A nanobody against a retrotransposon gag domain from fig

The binder covers a partly helical surface of a retrotransposon gag domain-containing protein from Ficus carica. A helix bearing charged and aromatic side chains leads into a loop, which presents a phenylalanine to the nanobody.

Target sequence: MDPVRVEEDRDAVTSFYESFPLVFDSTRRTVSLAAWLYDMELIFRTSHIQARLQVSLASRCLRADARLWWMTLGEQAMPERTWGHFRSLVIGRYGPIPAEGADAPPRDPEIYQDMHP

Starting nanobody: ELQLVESGGGLVQAGGSLTVSCAASGFSVSTNGLGWSRQAPGKERELVAAIIIGGILKYADTVKGRFTISRDNAKNTLYLQMNSLKPEDTAMYYCAKISRRGGDVSYYWGQGTQVTVSG

All structures and outcomes here are computed predictions, untested by experiment. Residues are numbered sequentially along each chain, not by an antibody scheme.

At the start, binder residues Leu47, Ala50, Ala96 and Tyr107 surround target Phe20, while CDR3 lies along the helix. Each round mutates the baseline, the best design so far.

Round 1. The mutation is leucine 34 to isoleucine, at a CDR1 position that grazes target Phe20. Predicted affinity rises, and Ile34 enters the baseline. Its own contact remains marginal, but binder Ile98 now rests against Phe20, suggesting an indirect adjustment of the packing.

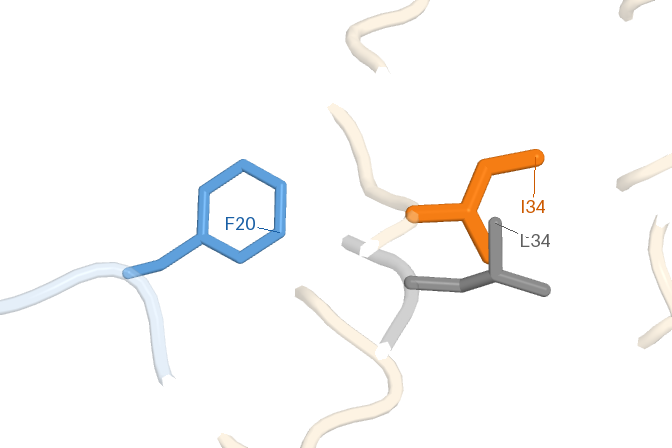
Leucine 34 to isoleucine beside target Phe20, with the old side chain gray, the new one orange and the target residue blue. In every panel, a dashed line is a polar contact in that particular model; the description keeps to bonds found in a majority of the models.

Round 2. In CDR3, the change is aspartate 104 to leucine; the aspartate has no lasting contact with the target. The modelled interaction gets much weaker, and the baseline stands. The variant cannot be placed reliably, and no lost aspartate contact accounts for this.

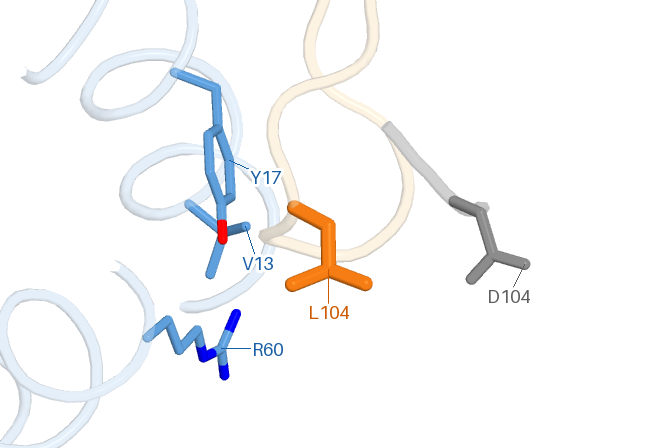
Aspartate 104 to leucine, overlaid on the baseline pose, with target Val13, Tyr17 and Arg60.

Round 3. Three mutations come together: alanine 50 to leucine and glycine 55 to serine in CDR2, and isoleucine 98 to leucine in CDR3. Ala50 sits against target Phe20, Gly55 brushes target Tyr112 and Asp114, and Ile98 meets target Tyr17, Glu18 and Phe20. The variant is expected to be a far weaker binder and is dropped. No dependable arrangement emerges; crowding around Phe20 is plausible, but no single mutation can be blamed.

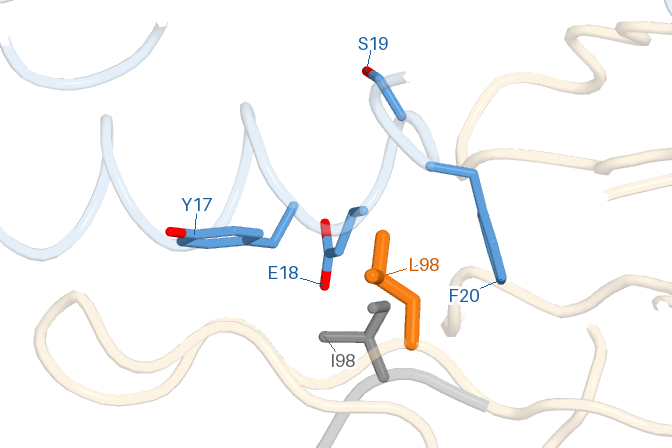
Isoleucine 98 to leucine, overlaid on the baseline pose, with target Tyr17, Glu18, Ser19 and Phe20.

Round 4. Glycine 35 to arginine alters a CDR1 residue at the edge of target Phe20. Predicted affinity falls, so glycine stays. The binding orientation becomes uncertain, perhaps because a long, charged side chain fits poorly among the nonpolar groups around the ring.

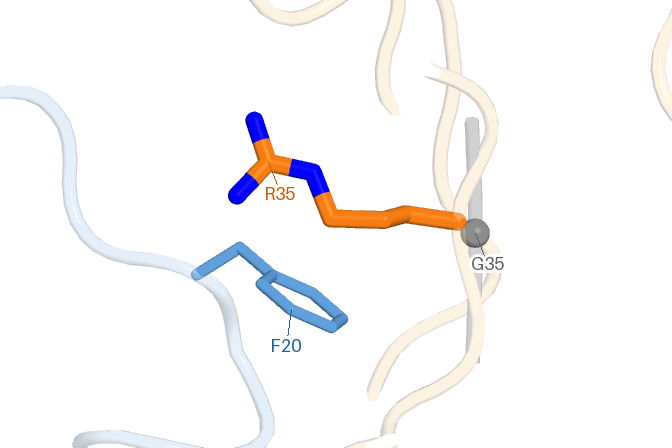
Glycine 35 to arginine beside target Phe20.

Round 5. Isoleucine 98 to valine shortens the side chain lying against target Tyr17, Glu18 and Phe20. The modelled interaction gets stronger, and Val98 is carried forward. It keeps Tyr17 and Glu18 but releases Phe20. Binder Tyr107 now leans on Tyr17 and hydrogen bonds to its backbone, and binder Arg100 gains a salt bridge to target Glu7. The smaller residue may let CDR3 settle better along the helix.

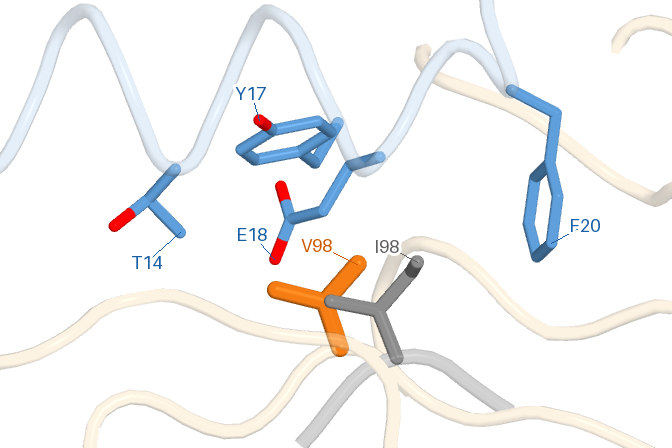
Isoleucine 98 to valine among target Thr14, Tyr17, Glu18 and Phe20.

Round 6. Arginine 100 to glutamate reverses a charge in CDR3. The arginine forms salt bridges with target Glu7 and Asp11, yet lies against the similarly charged target Arg10. The reversal is expected to hurt and is not kept. The binder shifts, and Glu100 only skims Arg10, apparently giving up the salt bridges without a replacement.

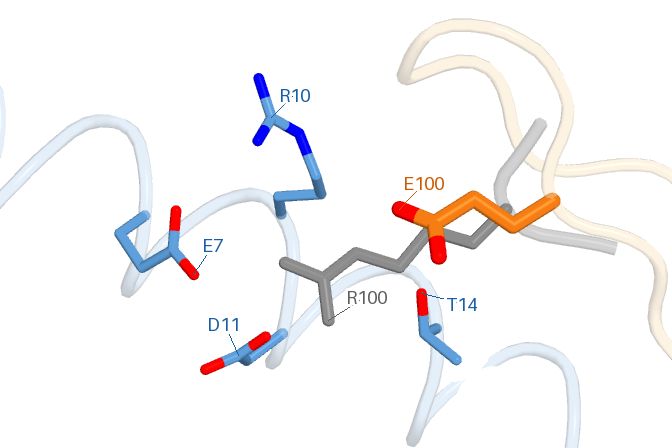
Arginine 100 to glutamate with target Glu7, Arg10, Asp11 and Thr14.

Round 7. Aspartate 104 to leucine returns on the Val98 baseline, where the aspartate still lacks a steady partner. Predicted affinity is essentially unchanged, and the baseline remains. Leucine finds no partner either. The contrast with round 2 suggests that its effect depends on the surrounding sequence.

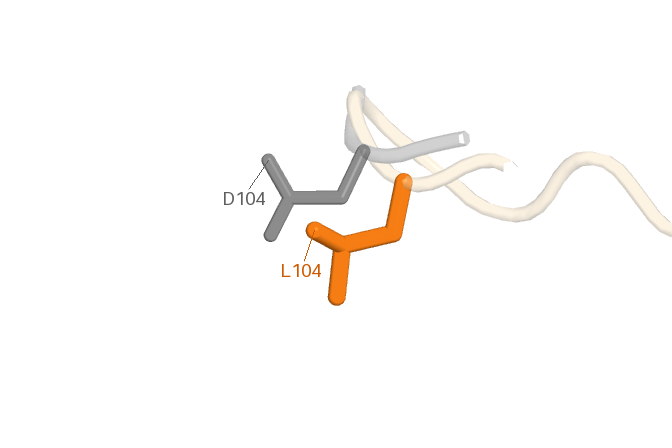
Aspartate 104 to leucine, with no target residue near enough to draw.

Round 8. Asparagine 32 to arginine replaces a CDR1 residue in faint contact with target Glu18. The modelled interaction is about as strong as before, so Asn32 is retained. Arginine does lie against Glu18 and form a salt bridge, but the cost of desolvating and ordering it may cancel the benefit.

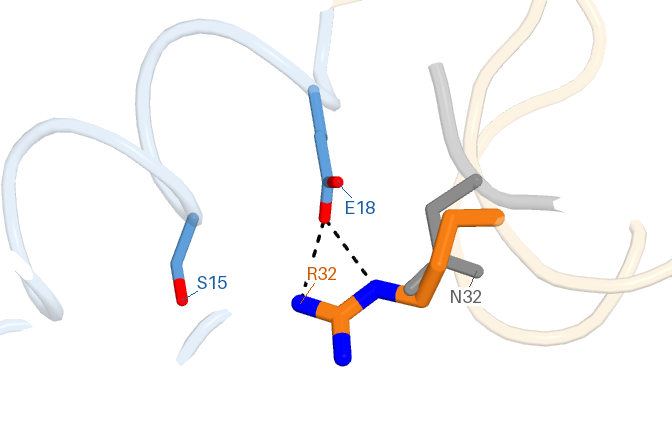
Asparagine 32 to arginine near target Ser15 and Glu18.

Round 9. Glycine 33 to alanine in CDR1 is combined with arginine 100 to glutamate and aspartate 104 to leucine. Gly33 grazes target Glu18 and Phe20, Arg100 pairs with target Glu7 and Asp11 beside Arg10, and Asp104 has no stable contact. This variant is expected to be a stronger binder and becomes the baseline. Ala33 presses against Glu18, Glu100 meets target Val6 and forms a salt bridge with Arg10, and Leu104 reaches target Pro3 and Arg5. Binder Gly103 and Val105 make backbone hydrogen bonds to target Val6 and Val4, respectively. Val105 leaves target Thr14, while binder Thr62 gains target Thr30. Since neither CDR3 mutation helps alone, the set may cooperate to engage the target's N-terminal segment, although the share due to Ala33 is unknown.

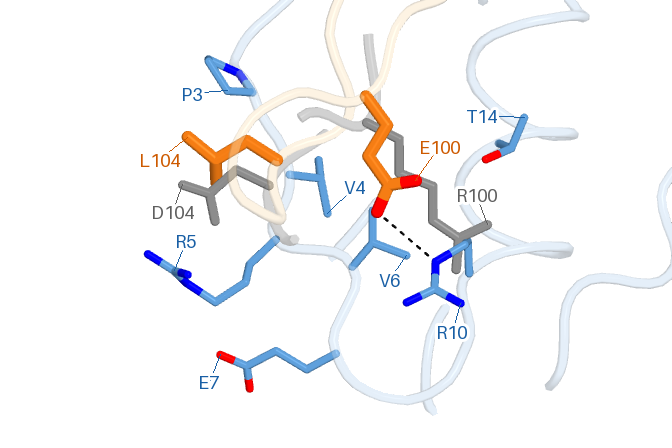
Arginine 100 to glutamate and aspartate 104 to leucine, with target Pro3 through Glu7, Arg10 and Thr14.

Round 10. Serine 106 to isoleucine enlarges a CDR3 residue resting on target Pro3. Predicted affinity falls sharply, and serine stays. No binding mode is well supported, possibly because the branched side chain cannot fit where CDR3 meets the target's N-terminus.

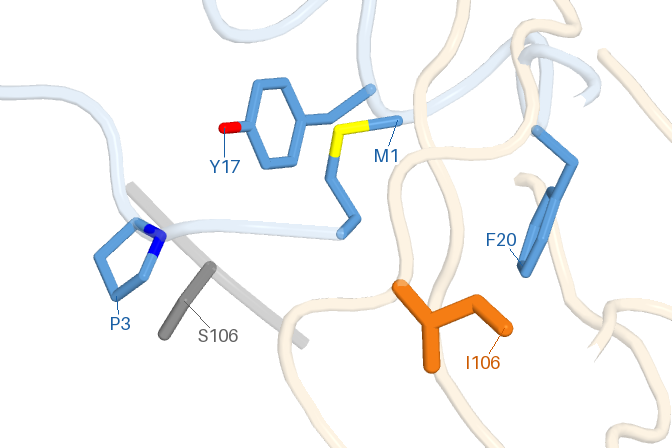
Serine 106 to isoleucine, overlaid on the baseline pose, with target Met1, Pro3, Tyr17 and Phe20.

Round 11. Serine 106 to glycine removes the same side chain from target Pro3. This is expected to make little difference, and the baseline holds. Glycine loses the Pro3 contact and just reaches target Tyr17. Small size therefore seems more important here than the serine hydroxyl.

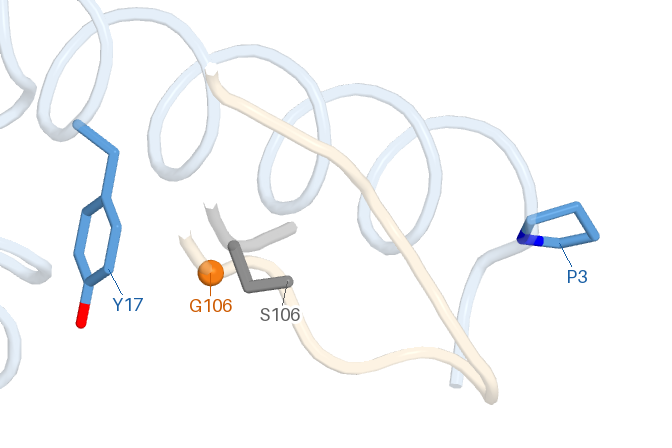
Serine 106 to glycine with target Pro3 and Tyr17.

Round 12. Alanine 50 to tryptophan puts an aromatic side chain where a methyl group meets target Phe20. The mutation is expected to hurt badly and is discarded. The complex has no reliable geometry. Tryptophan probably occupies space that Phe20 needs, as leucine may in round 3.

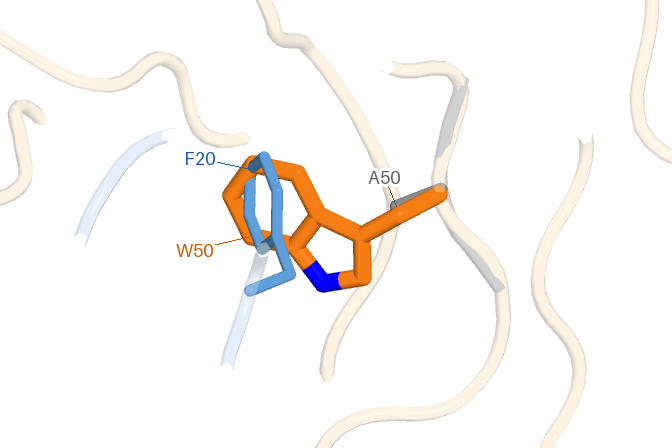
Alanine 50 to tryptophan, overlaid on the baseline pose, beside target Phe20.

Round 13. Glycine 55 to valine changes a CDR2 residue now lightly touching target Gln113 and Asp114. The modelled interaction gets weaker, leaving the baseline in place. Valine rests on Asp114, but the binder shifts. Its Ala33 gains target Phe20, and its Glu44 trades target Arg63 for a salt bridge with target Arg28. Binder Thr62 and Val98 lose target Thr30 and Glu18, respectively. Glycine may permit a loop shape that valine resists.

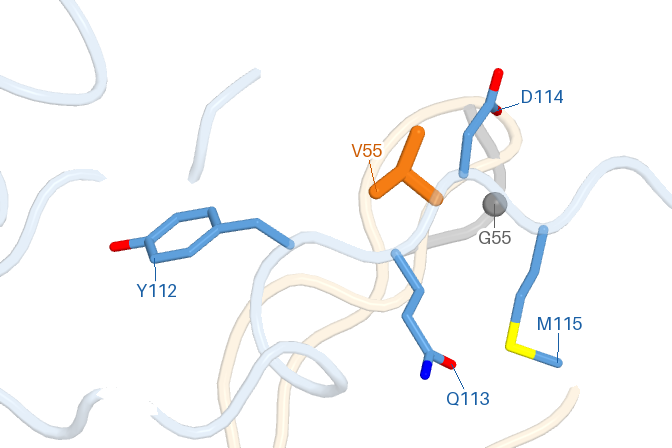
Glycine 55 to valine beside target Tyr112 through Met115.

Round 14. Isoleucine 53 to lysine adds a charge at a CDR2 position that scarcely reaches target Glu18. Predicted affinity rises, and Lys53 is adopted. The lysine makes no persistent contact, and binder Thr62 and Tyr107 lose target Thr30 and Met1, respectively. The contacts do not explain the gain.

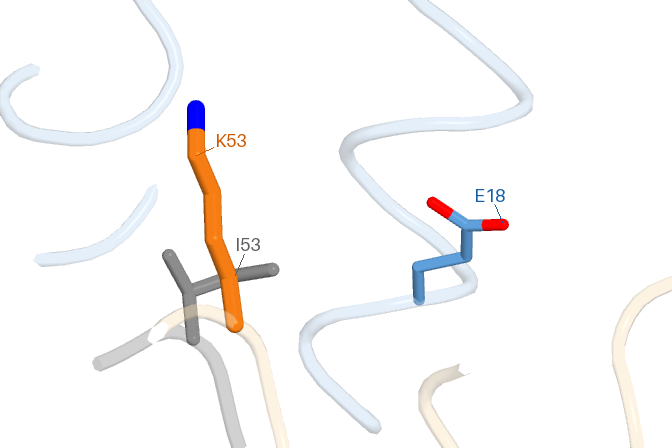
Isoleucine 53 to lysine near target Glu18.

Round 15. Isoleucine 52 to leucine and lysine 58 to leucine in CDR2 accompany glycine 103 to tryptophan in CDR3. Ile52 lies against target Ser19 and Phe20. Lys58 hydrogen bonds to their backbone, touches target Leu22 and forms a salt bridge with target Asp39, while Gly103 brushes target Arg10. A much weaker binder is expected, and the set is rejected. Its placement is unresolved. Leucine cannot supply the lysine's polar bonds, a plausible cause, though the three effects cannot be separated.

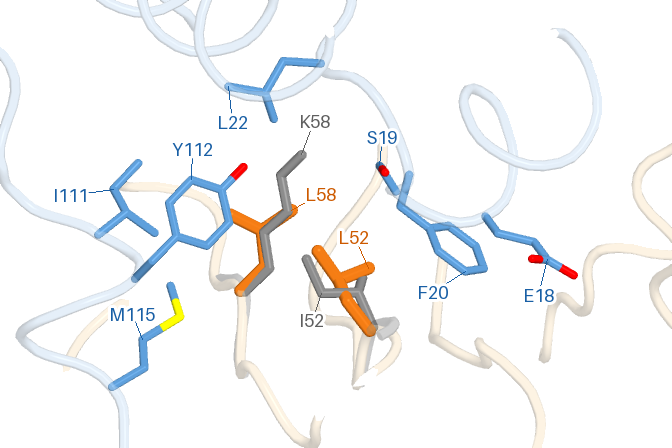
Lysine 58 to leucine and isoleucine 52 to leucine, overlaid on the baseline pose, with target residues including Ser19, Phe20 and Leu22.

Round 16. Glutamate 100 to aspartate shortens the acid that lies along target Arg10 and pairs with its charge. Predicted affinity holds roughly steady, and glutamate is kept. Aspartate preserves the salt bridge without the packing, suggesting that charge matters more than length in this setting.

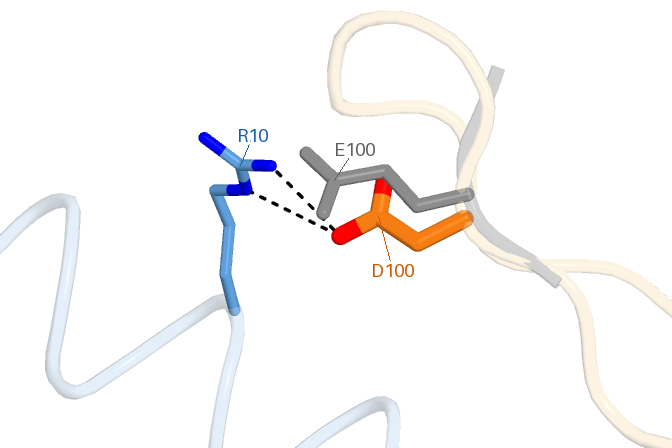
Glutamate 100 to aspartate beside target Arg10.

The best design comes from round 14 and carries Ala33, Ile34, Lys53, Val98, Glu100 and Leu104. It is expected to be a far stronger binder than the starting nanobody, with moderate confidence in its modelled interface.

Final nanobody: ELQLVESGGGLVQAGGSLTVSCAASGFSVSTNAIGWSRQAPGKERELVAAIIKGGILKYADTVKGRFTISRDNAKNTLYLQMNSLKPEDTAMYYCAKVSERGGLVSYYWGQGTQVTVSG

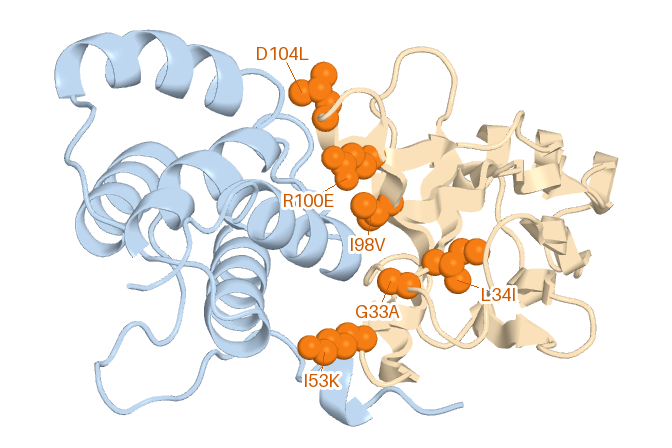
The final complex, with the target pale blue, the binder pale orange and side chains that differ from the start as orange spheres.

The predictions favor a close, nonpolar enclosure for target Phe20, built from binder Leu47, Ala50, Ile52, Ala96 and Tyr107. Beside it, binder Lys58 supplies a positive charge for target Asp39 and hydrogen bonds to the loop backbone. Along the helix, they favor compact Val98 against target Tyr17 and Glu18. An acid at binder position 100 suits target Arg10, but is favored only alongside Ala33 and Leu104, with CDR3 bonded to the target's N-terminal backbone. Binder Ile34 and Lys53 are preferred despite little direct contact. The predictions disfavor bulk at binder positions 35, 50, 55 and 106, and an added salt bridge alone need not raise predicted affinity.